# Heavy- and light-chain substitutions in an antibody Fv against HspQ

The target is the heat shock protein HspQ from Gammaproteobacteria.

Target sequence: MTDTIKARFGIGEIVQHNLFGYRGVIVDADAGFQGDEGWYNKNAPGNPSKSQPWYHLLVHGSVHHAYAAEINLVKDDTSDPVEHPELDYFFDTFIDGMYHRRRYSN

Starting Fv sequences: VH: QVQLQESGAGLVKPSETLSLTCGVAGGSIRTAYHSWIRQPPGKGLEWIGEISVIRGARYNPSLKSRVTISVDTSKSQFSLKLSSVTAADTAVYYCARTFVREPGNPMLDYWGQGTLVTVSS VL: DIQMTQSPSILSASVGDRVTITCRASQSISNYLAWYQQKPGKAPTLVIYDATKLASGVPSRFSGTESGTEFTLTISSLQPDDFATYYCQQYYSPPYTFGQGTKLEIK

Here is the predicted structure of the unmutated complex.
């Protein structure tokens, strides 16, 4: 039976990448890998399964986003805020270690 | 194989709106940034702006008051509208794409063939 | 806006030469710098990304360096196919500005 894939993290949660060590806040999630094969072969460390959740992140201390497999993420222990120039586009408030806002998808 | 194709009218009258569409085939739409770049004949490249499904649009400040970039995920299409055009807006217009940025990711690694738009009365 | 200044504007060279094109940023851009090659009537194609990394399918005679805000593209032994216009672009902060271009011509 193909089971429903359940995401471990939600939008507004802060996570740490367990291979690269960077922190980031989740701005969206896909139930499975939504990239192209060229990117995956070049950039997906450890060849993580495409059949798990993959997350879009604002990378702390950077102007960039990241796209990371769930297996490579852990909850951020610090609960410290993230620094990113696009934070206010996605979120309004930071409460109890989490970011909050509604964002409309097209 | 990611493929990009620009389409739209090649001739636009002054003061009207230039409108172009970029069709995207063979690649993900949710995990990419799509950009519009232009090049006046015999001149260099100018970044117009970009859009992603996740972040929305960002524009070159020099064009911000006149430009709109949008995405239609159901059609795998991105569009450019540039209002109030003048002869200075005559250029080859390119759509281009990069995958979601991360350390080591290429910038603009897939380009359309480009389409000339002439602004003439 | 971050200004990208390329030099030289025109570079004349012969097949087999080593050539170097320089791009200088008006402020720090980390390694978020790409080089593109453009032939007449064609779209640009990516040569180097992240300042030093060779794009897929690009010959190994191409290389990139960075030092502070100065970036170079080097072709170690120029081939006929390499005569083109080259542009740098920063992607550190919007607007993602291009250098004005360097036309590499046959001598």

The structures here are computed rather than measured, so read every effect on binding as a prediction.

Round 1. H:F99D replaces a CDR-H3 phenylalanine that rests against the target's Gly35, Asp36 and Trp39. (H: and L: mark the antibody's heavy and light chains, target residues have no prefix, and each chain is numbered sequentially.) Predicted binding is greatly improved, and this variant becomes the parent, the design on which further substitutions are made. H:Asp99 touches only Trp39, while H:Ser28 gains packing and a backbone hydrogen bond with Asp36. Removing the bulky ring may let the antibody settle against this target loop. That apparently outweighs the loss of the L:Tyr32 hydrogen bond to His64 and the approach of H:Arg101 to the similarly charged Lys42.

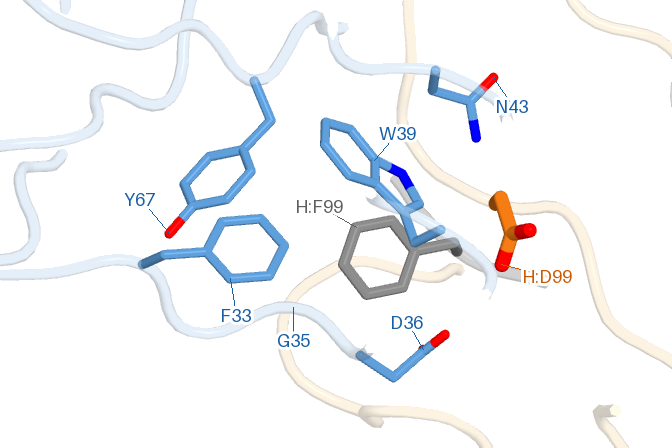
H:F99D near Gly35, Asp36 and Trp39, with the old side chain in gray, the new one in orange and target residues in blue. The close-ups each come from a single predicted structure, whose polar contacts are dashed; the text goes by what most predictions agree on, which may be fewer bonds.

Round 2. H:G27E adds an acidic side chain in CDR-H1, where the glycine only grazes Asp36. The substitution is predicted to weaken binding, so the parent stays. H:Glu27 lies against Asp36, bringing negative charges together, and their repulsion probably costs more than the added contact returns. H:Arg101 also shifts from Lys42 and Asn43 toward His64.

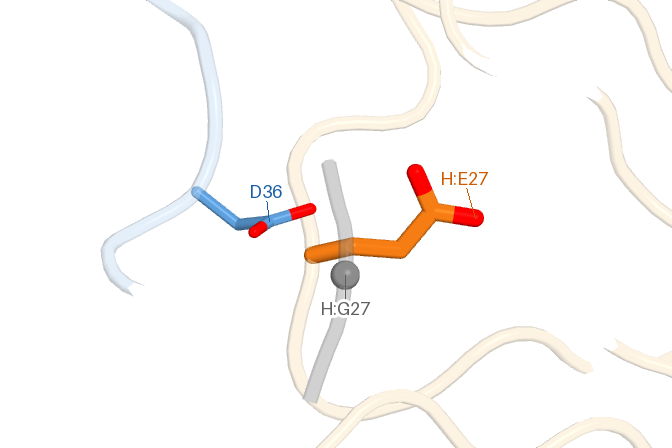
H:G27E beside the target's Asp36.

Round 3. In CDR-H3, H:R97K changes the arginine that forms a salt bridge with Asp36. Predicted binding is essentially unchanged, and the parent keeps its arginine. H:Lys97 makes the same bridge, amid some rearrangement of nearby packing and hydrogen bonds. A positive charge seems to matter more here than the particular group that carries it.

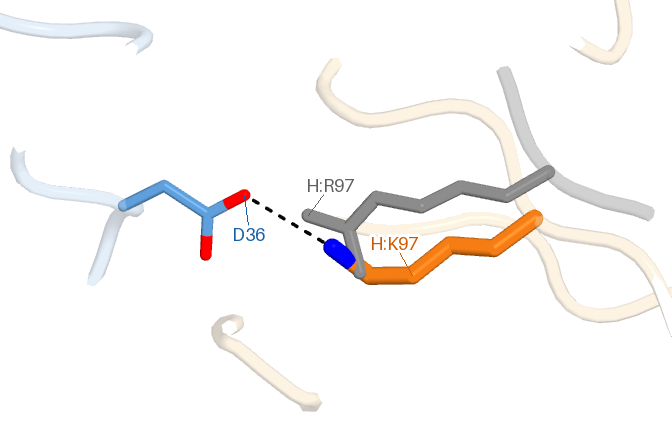
H:R97K with the target's Asp36.

Round 4. H:T31H puts an imidazole ring in place of a CDR-H1 threonine nestled against Gly35 and Tyr67. This is predicted to be severely damaging and is not kept. The variant has no reliably modeled binding pose, so its new contacts cannot be read. One plausible explanation is that the ring fits poorly in a space suited to a small, branched side chain.

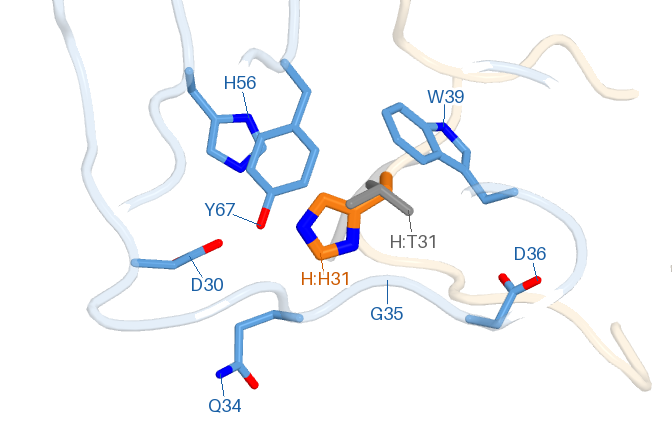
H:T31H among the target's Gln34, Gly35, Trp39, His56 and Tyr67.

Round 5. H:V100E and H:R101L change adjacent CDR-H3 residues. H:Val100 touches His65 and Ala66 and hydrogen-bonds through its backbone to Trp39, while H:Arg101 lies against Asn43, close to Lys42. Together the substitutions are predicted to weaken binding sharply, and both are dropped. The antibody can no longer be placed on the target with confidence. Burying a carboxylate where valine sat could be costly, but that effect cannot be separated from the loss of the arginine.

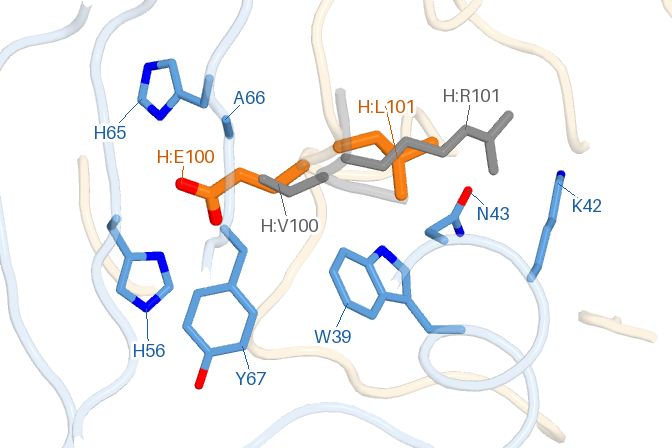
H:V100E and H:R101L with the target's Trp39, Lys42, Asn43, His65 and Ala66.

Round 6. H:R30L and H:R58L exchange arginines for leucines in CDR-H1 and CDR-H2. In the parent, H:Arg30 forms salt bridges with Asp28 and Asp30 and touches Gln34, and H:Arg58 pairs with Glu86. Predicted binding is greatly reduced, leaving the parent in place. No dependable pose emerges. Leucine cannot pair with an acidic side chain, so lost charge complementarity is the likely cause, although the share of each position is unknown.

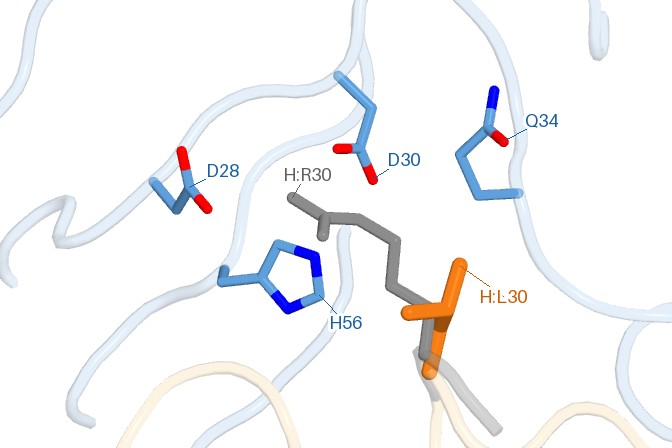
H:R30L near the target's Asp28, Asp30, Gln34 and His56.

Round 7. H:P103Y replaces a CDR-H3 proline that leans on Tyr22. The substitution is predicted to be tolerated, with no clear gain, and is not carried forward. H:Tyr103 reaches Phe20 as well as Tyr22, and the backbone of H:Arg101 gains a hydrogen bond to that of Tyr67. H:Glu102 now touches His17 and bonds to Tyr22 through its backbone instead of its side chain. The contacts do not explain why these additions bring no benefit.

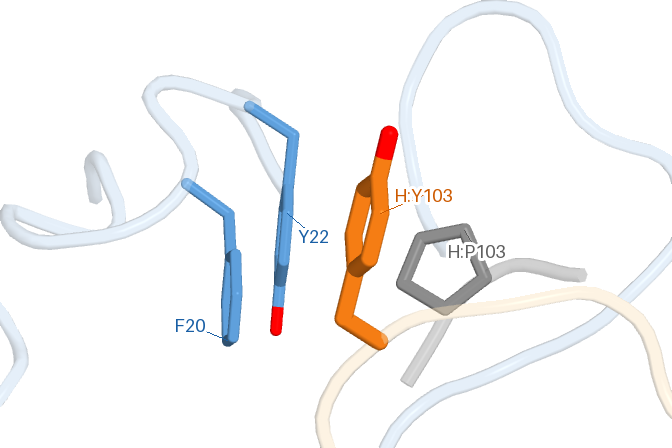
H:P103Y beside the target's Phe20 and Tyr22, with the old antibody laid onto the new pose.

Round 8. H:V100F enlarges the valine that sits against His65 and Ala66, this time with H:Arg101 left alone. Predicted binding is reduced, and valine stays. H:Phe100 preserves the backbone hydrogen bond to Trp39 and the contact with His65, but trades Ala66 for His56. Elsewhere, Glu86 loses its salt bridge to H:Arg55 and gains a hydrogen bond from H:Tyr33. The larger ring may be nudging the neighboring loops into a less favorable arrangement.

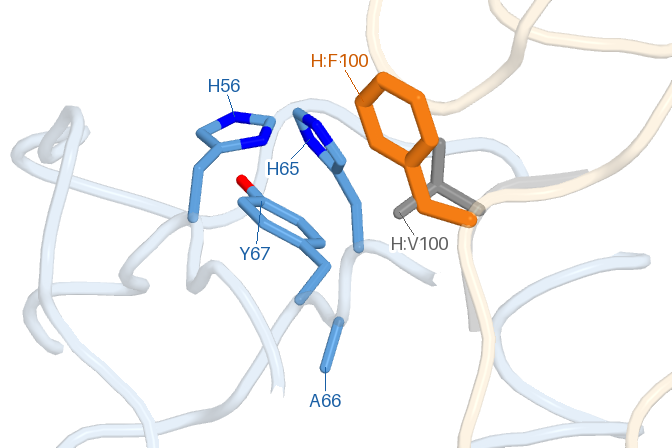
H:V100F among the target's His56, His65, Ala66 and Tyr67.

Round 9. In CDR-H2, H:I54Y changes an isoleucine that contacts Asp28, His56 and Phe90. It is predicted to be highly damaging, and the parent is retained. The modeled complex is too uncertain to show where the tyrosine goes. Isoleucine probably fills a confined space between these target residues that a longer, rigid ring cannot occupy.

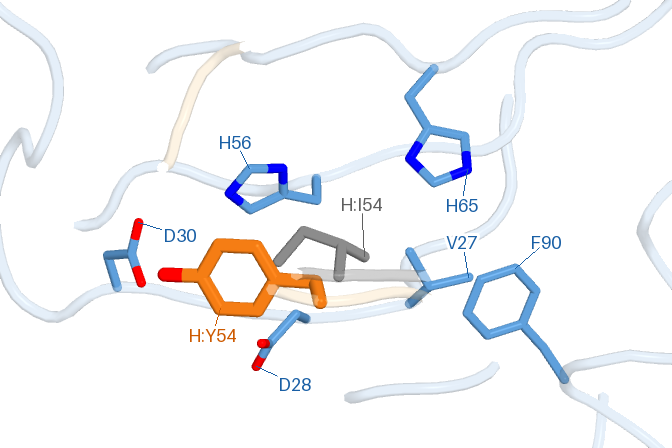
H:I54Y with the target's Asp28, His56, His65 and Phe90.

Round 10. H:R55V shortens the next residue, an arginine that lies along Glu86, Tyr89 and Phe90, with a salt bridge to Glu86 and a backbone hydrogen bond to Tyr89. The change is predicted to weaken binding and is set aside. H:Val55 touches His65 and Phe90 but loses the links to Glu86 and Tyr89, and the H:Tyr33 hydrogen bond to His65 also disappears. Arginine likely suits this spot because it combines a long packing surface with a charged tip.

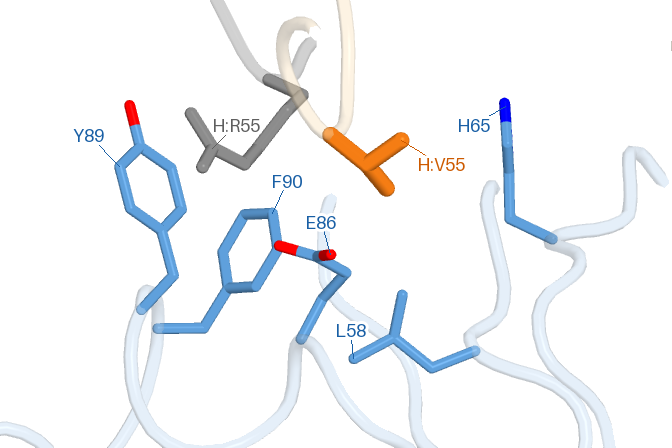
H:R55V near the target's His65, Glu86, Tyr89 and Phe90.

Round 11. H:Y33F removes the hydroxyl from a CDR-H1 tyrosine that both touches His65 and hydrogen-bonds to it. This is predicted to strengthen binding greatly, and the variant becomes the parent. H:Phe33 still rests against His65, and no other contact changes, so the contacts alone do not account for the gain. Possibly the hydroxyl paid more to shed its water than it recovered from the hydrogen bond, a common problem for polar groups at an interface.

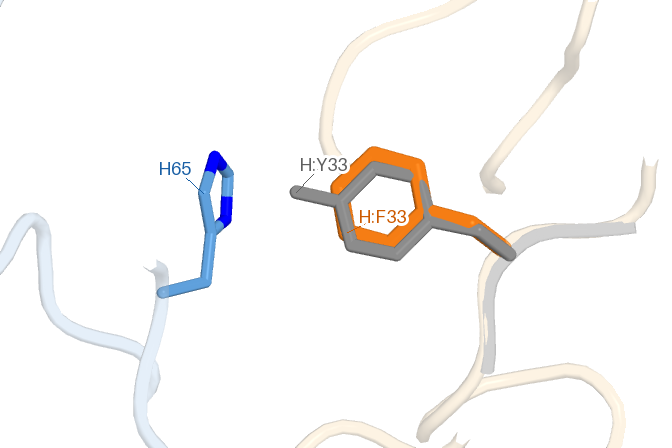
H:Y33F beside the target's His65.

Round 12. H:G27Y places a ring at the glycine that skims Asp36, and H:F33Y returns the hydroxyl to the phenylalanine lying against His65. Predicted binding is sharply reduced, and neither substitution is kept. There is no trustworthy pose to inspect. Because H:F33Y undoes the large gain of round 11, it probably explains much of the loss, and the effect of H:Tyr27 itself remains unknown.

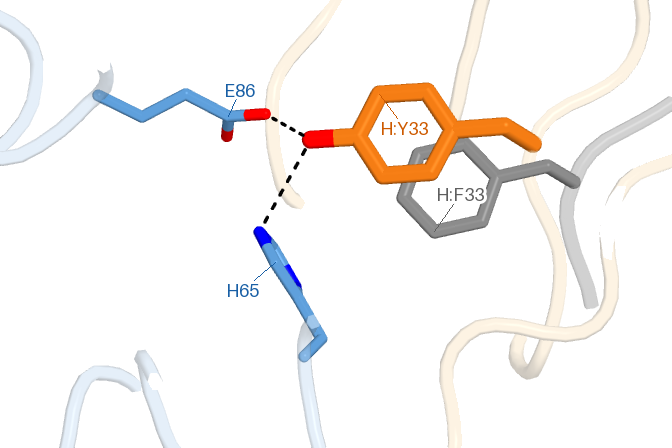
H:F33Y with the target's His65 and Glu86.

Round 13. H:T31F enlarges the threonine next to Gly35 and Tyr67, while H:G104M adds a side chain to a CDR-H3 glycine in faint contact with His64. The pair is predicted to be very damaging, so the parent stands. H:Phe31 touches Gln34, Gly35, His56 and Tyr67, H:Arg30 loses its contact with Gln34, and H:Met104 finds no consistent partner. Crowding at H:31 would agree with the histidine result in round 4, but losing a flexible glycine could also distort CDR-H3.

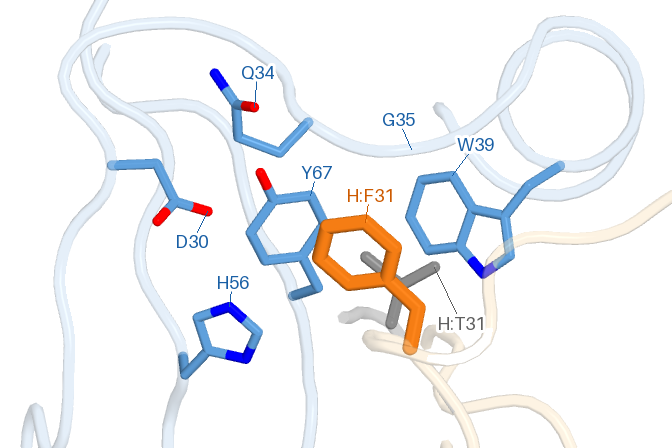
H:T31F among the target's Gln34, Gly35, His56 and Tyr67.

Round 14. H:T31V swaps the hydroxyl of that threonine, beside Gly35 and Tyr67, for a methyl group. It comes with H:L108D, at a CDR-H3 leucine that has no lasting contact with the target. The combination is predicted to be advantageous and becomes the parent. H:Val31 adds Trp39 to the threonine's contacts, and H:Asp108 forms a salt bridge with Lys42, which H:Arg101 no longer sits close to. H:Asn105 gains a hydrogen bond to Asn43, and L:Tyr92 meets Val63. Better nonpolar packing and better charge pairing are both plausible, and neither substitution can be credited alone.

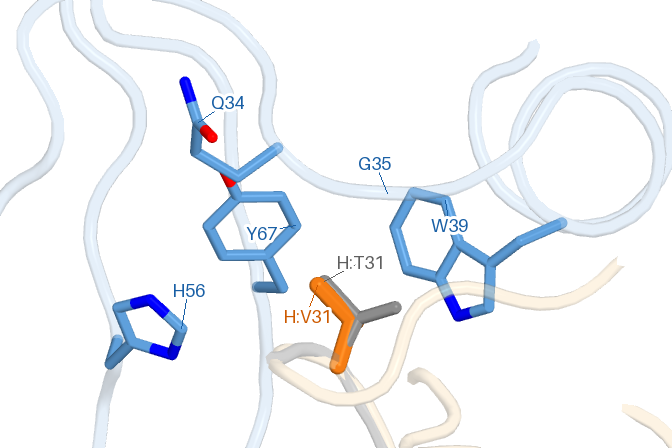
H:T31V near the target's Gly35, Trp39 and Tyr67.

Round 15. H:E102F replaces a CDR-H3 glutamate that lies against Phe20 and Tyr22 and hydrogen-bonds to the latter. Predicted binding is about the same, and the glutamate remains. H:Phe102 touches the same aromatic residues without the hydrogen bond, while H:Pro103 loses contact with Tyr22. Ring-to-ring packing may roughly make up for what is lost.

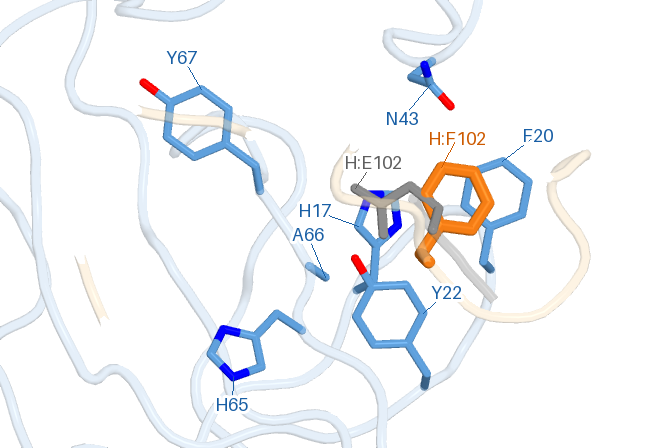
H:E102F with the target's His17, Phe20 and Tyr22.

Round 16. H:V31L lengthens the valine set against Gly35, Trp39 and Tyr67, and L:Y92D replaces the CDR-L3 tyrosine that contacts Val63. Together they are predicted to weaken binding, and the parent is kept. H:Leu31 has the same partners as valine, but L:Asp92 hardly reaches Val63, and the salt bridge from H:Arg97 to Asp36 is gone. The longer leucine may displace the target loop, the missing tyrosine may cost useful packing, or both may contribute.

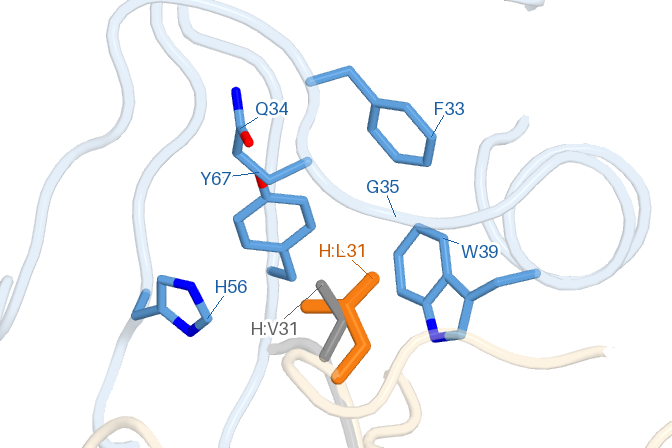
H:V31L among the target's Gly35, Trp39 and Tyr67.

Round 17. H:G27M puts a flexible, uncharged side chain on the glycine at the fringe of Asp36. It is predicted to be tolerated but offers no advantage, so glycine stays. H:Met27 also makes only glancing contact with Asp36. Set beside round 2, this suggests that glutamate's difficulty lies in its charge more than its size.

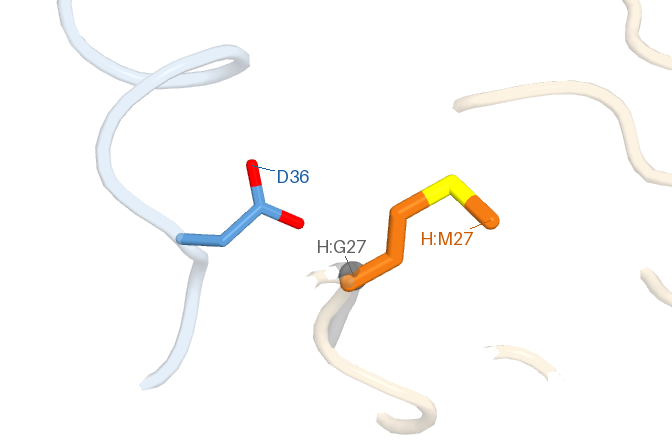
H:G27M beside the target's Asp36.

Round 18. H:R30K changes the arginine that forms salt bridges with Asp28 and Asp30 and rests against Gln34. Predicted binding is effectively unchanged, and the parent is retained. H:Lys30 keeps the Asp30 bridge and the Gln34 contact, gives up Asp28 and touches His56. As at H:97, either basic side chain appears able to serve this acidic patch.

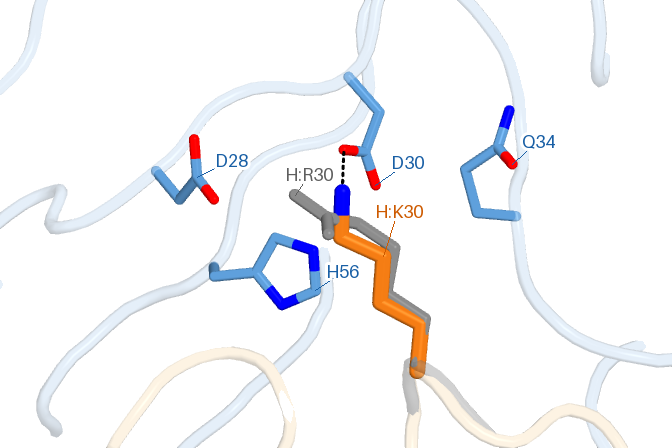
H:R30K near the target's Asp28, Asp30, Gln34 and His56.

The best design overall is the parent from round 14, which carries H:T31V, H:Y33F, H:F99D and H:L108D. Its predicted binding is greatly improved over the start, and its interface is modeled with confidence.

Final Fv sequences: VH: QVQLQESGAGLVKPSETLSLTCGVAGGSIRVAFHSWIRQPPGKGLEWIGEISVIRGARYNPSLKSRVTISVDTSKSQFSLKLSSVTAADTAVYYCARTDVREPGNPMDDYWGQGTLVTVSS VL: DIQMTQSPSILSASVGDRVTITCRASQSISNYLAWYQQKPGKAPTLVIYDATKLASGVPSRFSGTESGTEFTLTISSLQPDDFATYYCQQYYSPPYTFGQGTKLEIK

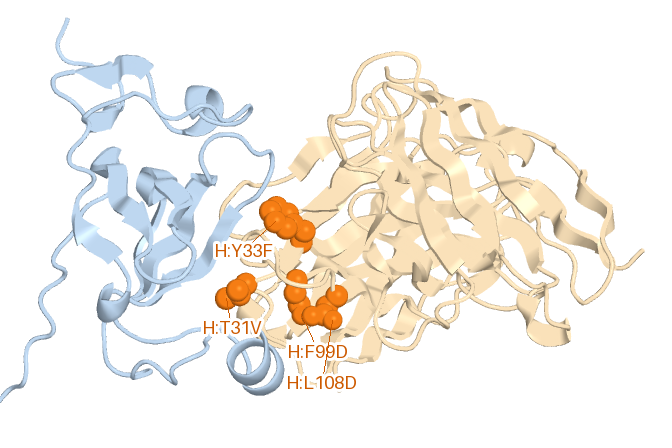
The whole final complex, with HspQ in pale blue, the antibody in pale orange and the side chains that differ from the start as orange spheres.

Against HspQ, the predictions favor an interface carried mainly by the heavy-chain loops, with L:Tyr32 and L:Tyr92 adding contact around Val63 and His64. The target's acidic residues are best met with positive charge: arginine or lysine at H:30 for the Asp28 and Asp30 patch and at H:97 for Asp36, and arginine at H:55 for Glu86. H:Arg58 facing Glu86 and H:Asp108 facing Lys42 fit the same pattern of opposite charges, although each position is changed only alongside another.

Between these charges, the predictions favor compact side chains: valine at H:31 against Gly35, Trp39 and Tyr67, isoleucine at H:54 against His56 and Phe90, and valine at H:100 against His65 and Ala66. The clearest predicted gains come from trimming a side chain, with aspartate replacing phenylalanine at H:99 and phenylalanine replacing tyrosine at H:33. Near Phe20 and Tyr22, H:102 and H:103 accept aromatic residues without benefit. The predictions argue against rings at H:31, H:54 and H:100, a hydroxyl on the ring at H:33, a negative charge at H:27, and nonpolar replacements for the arginines that face the target's carboxylates.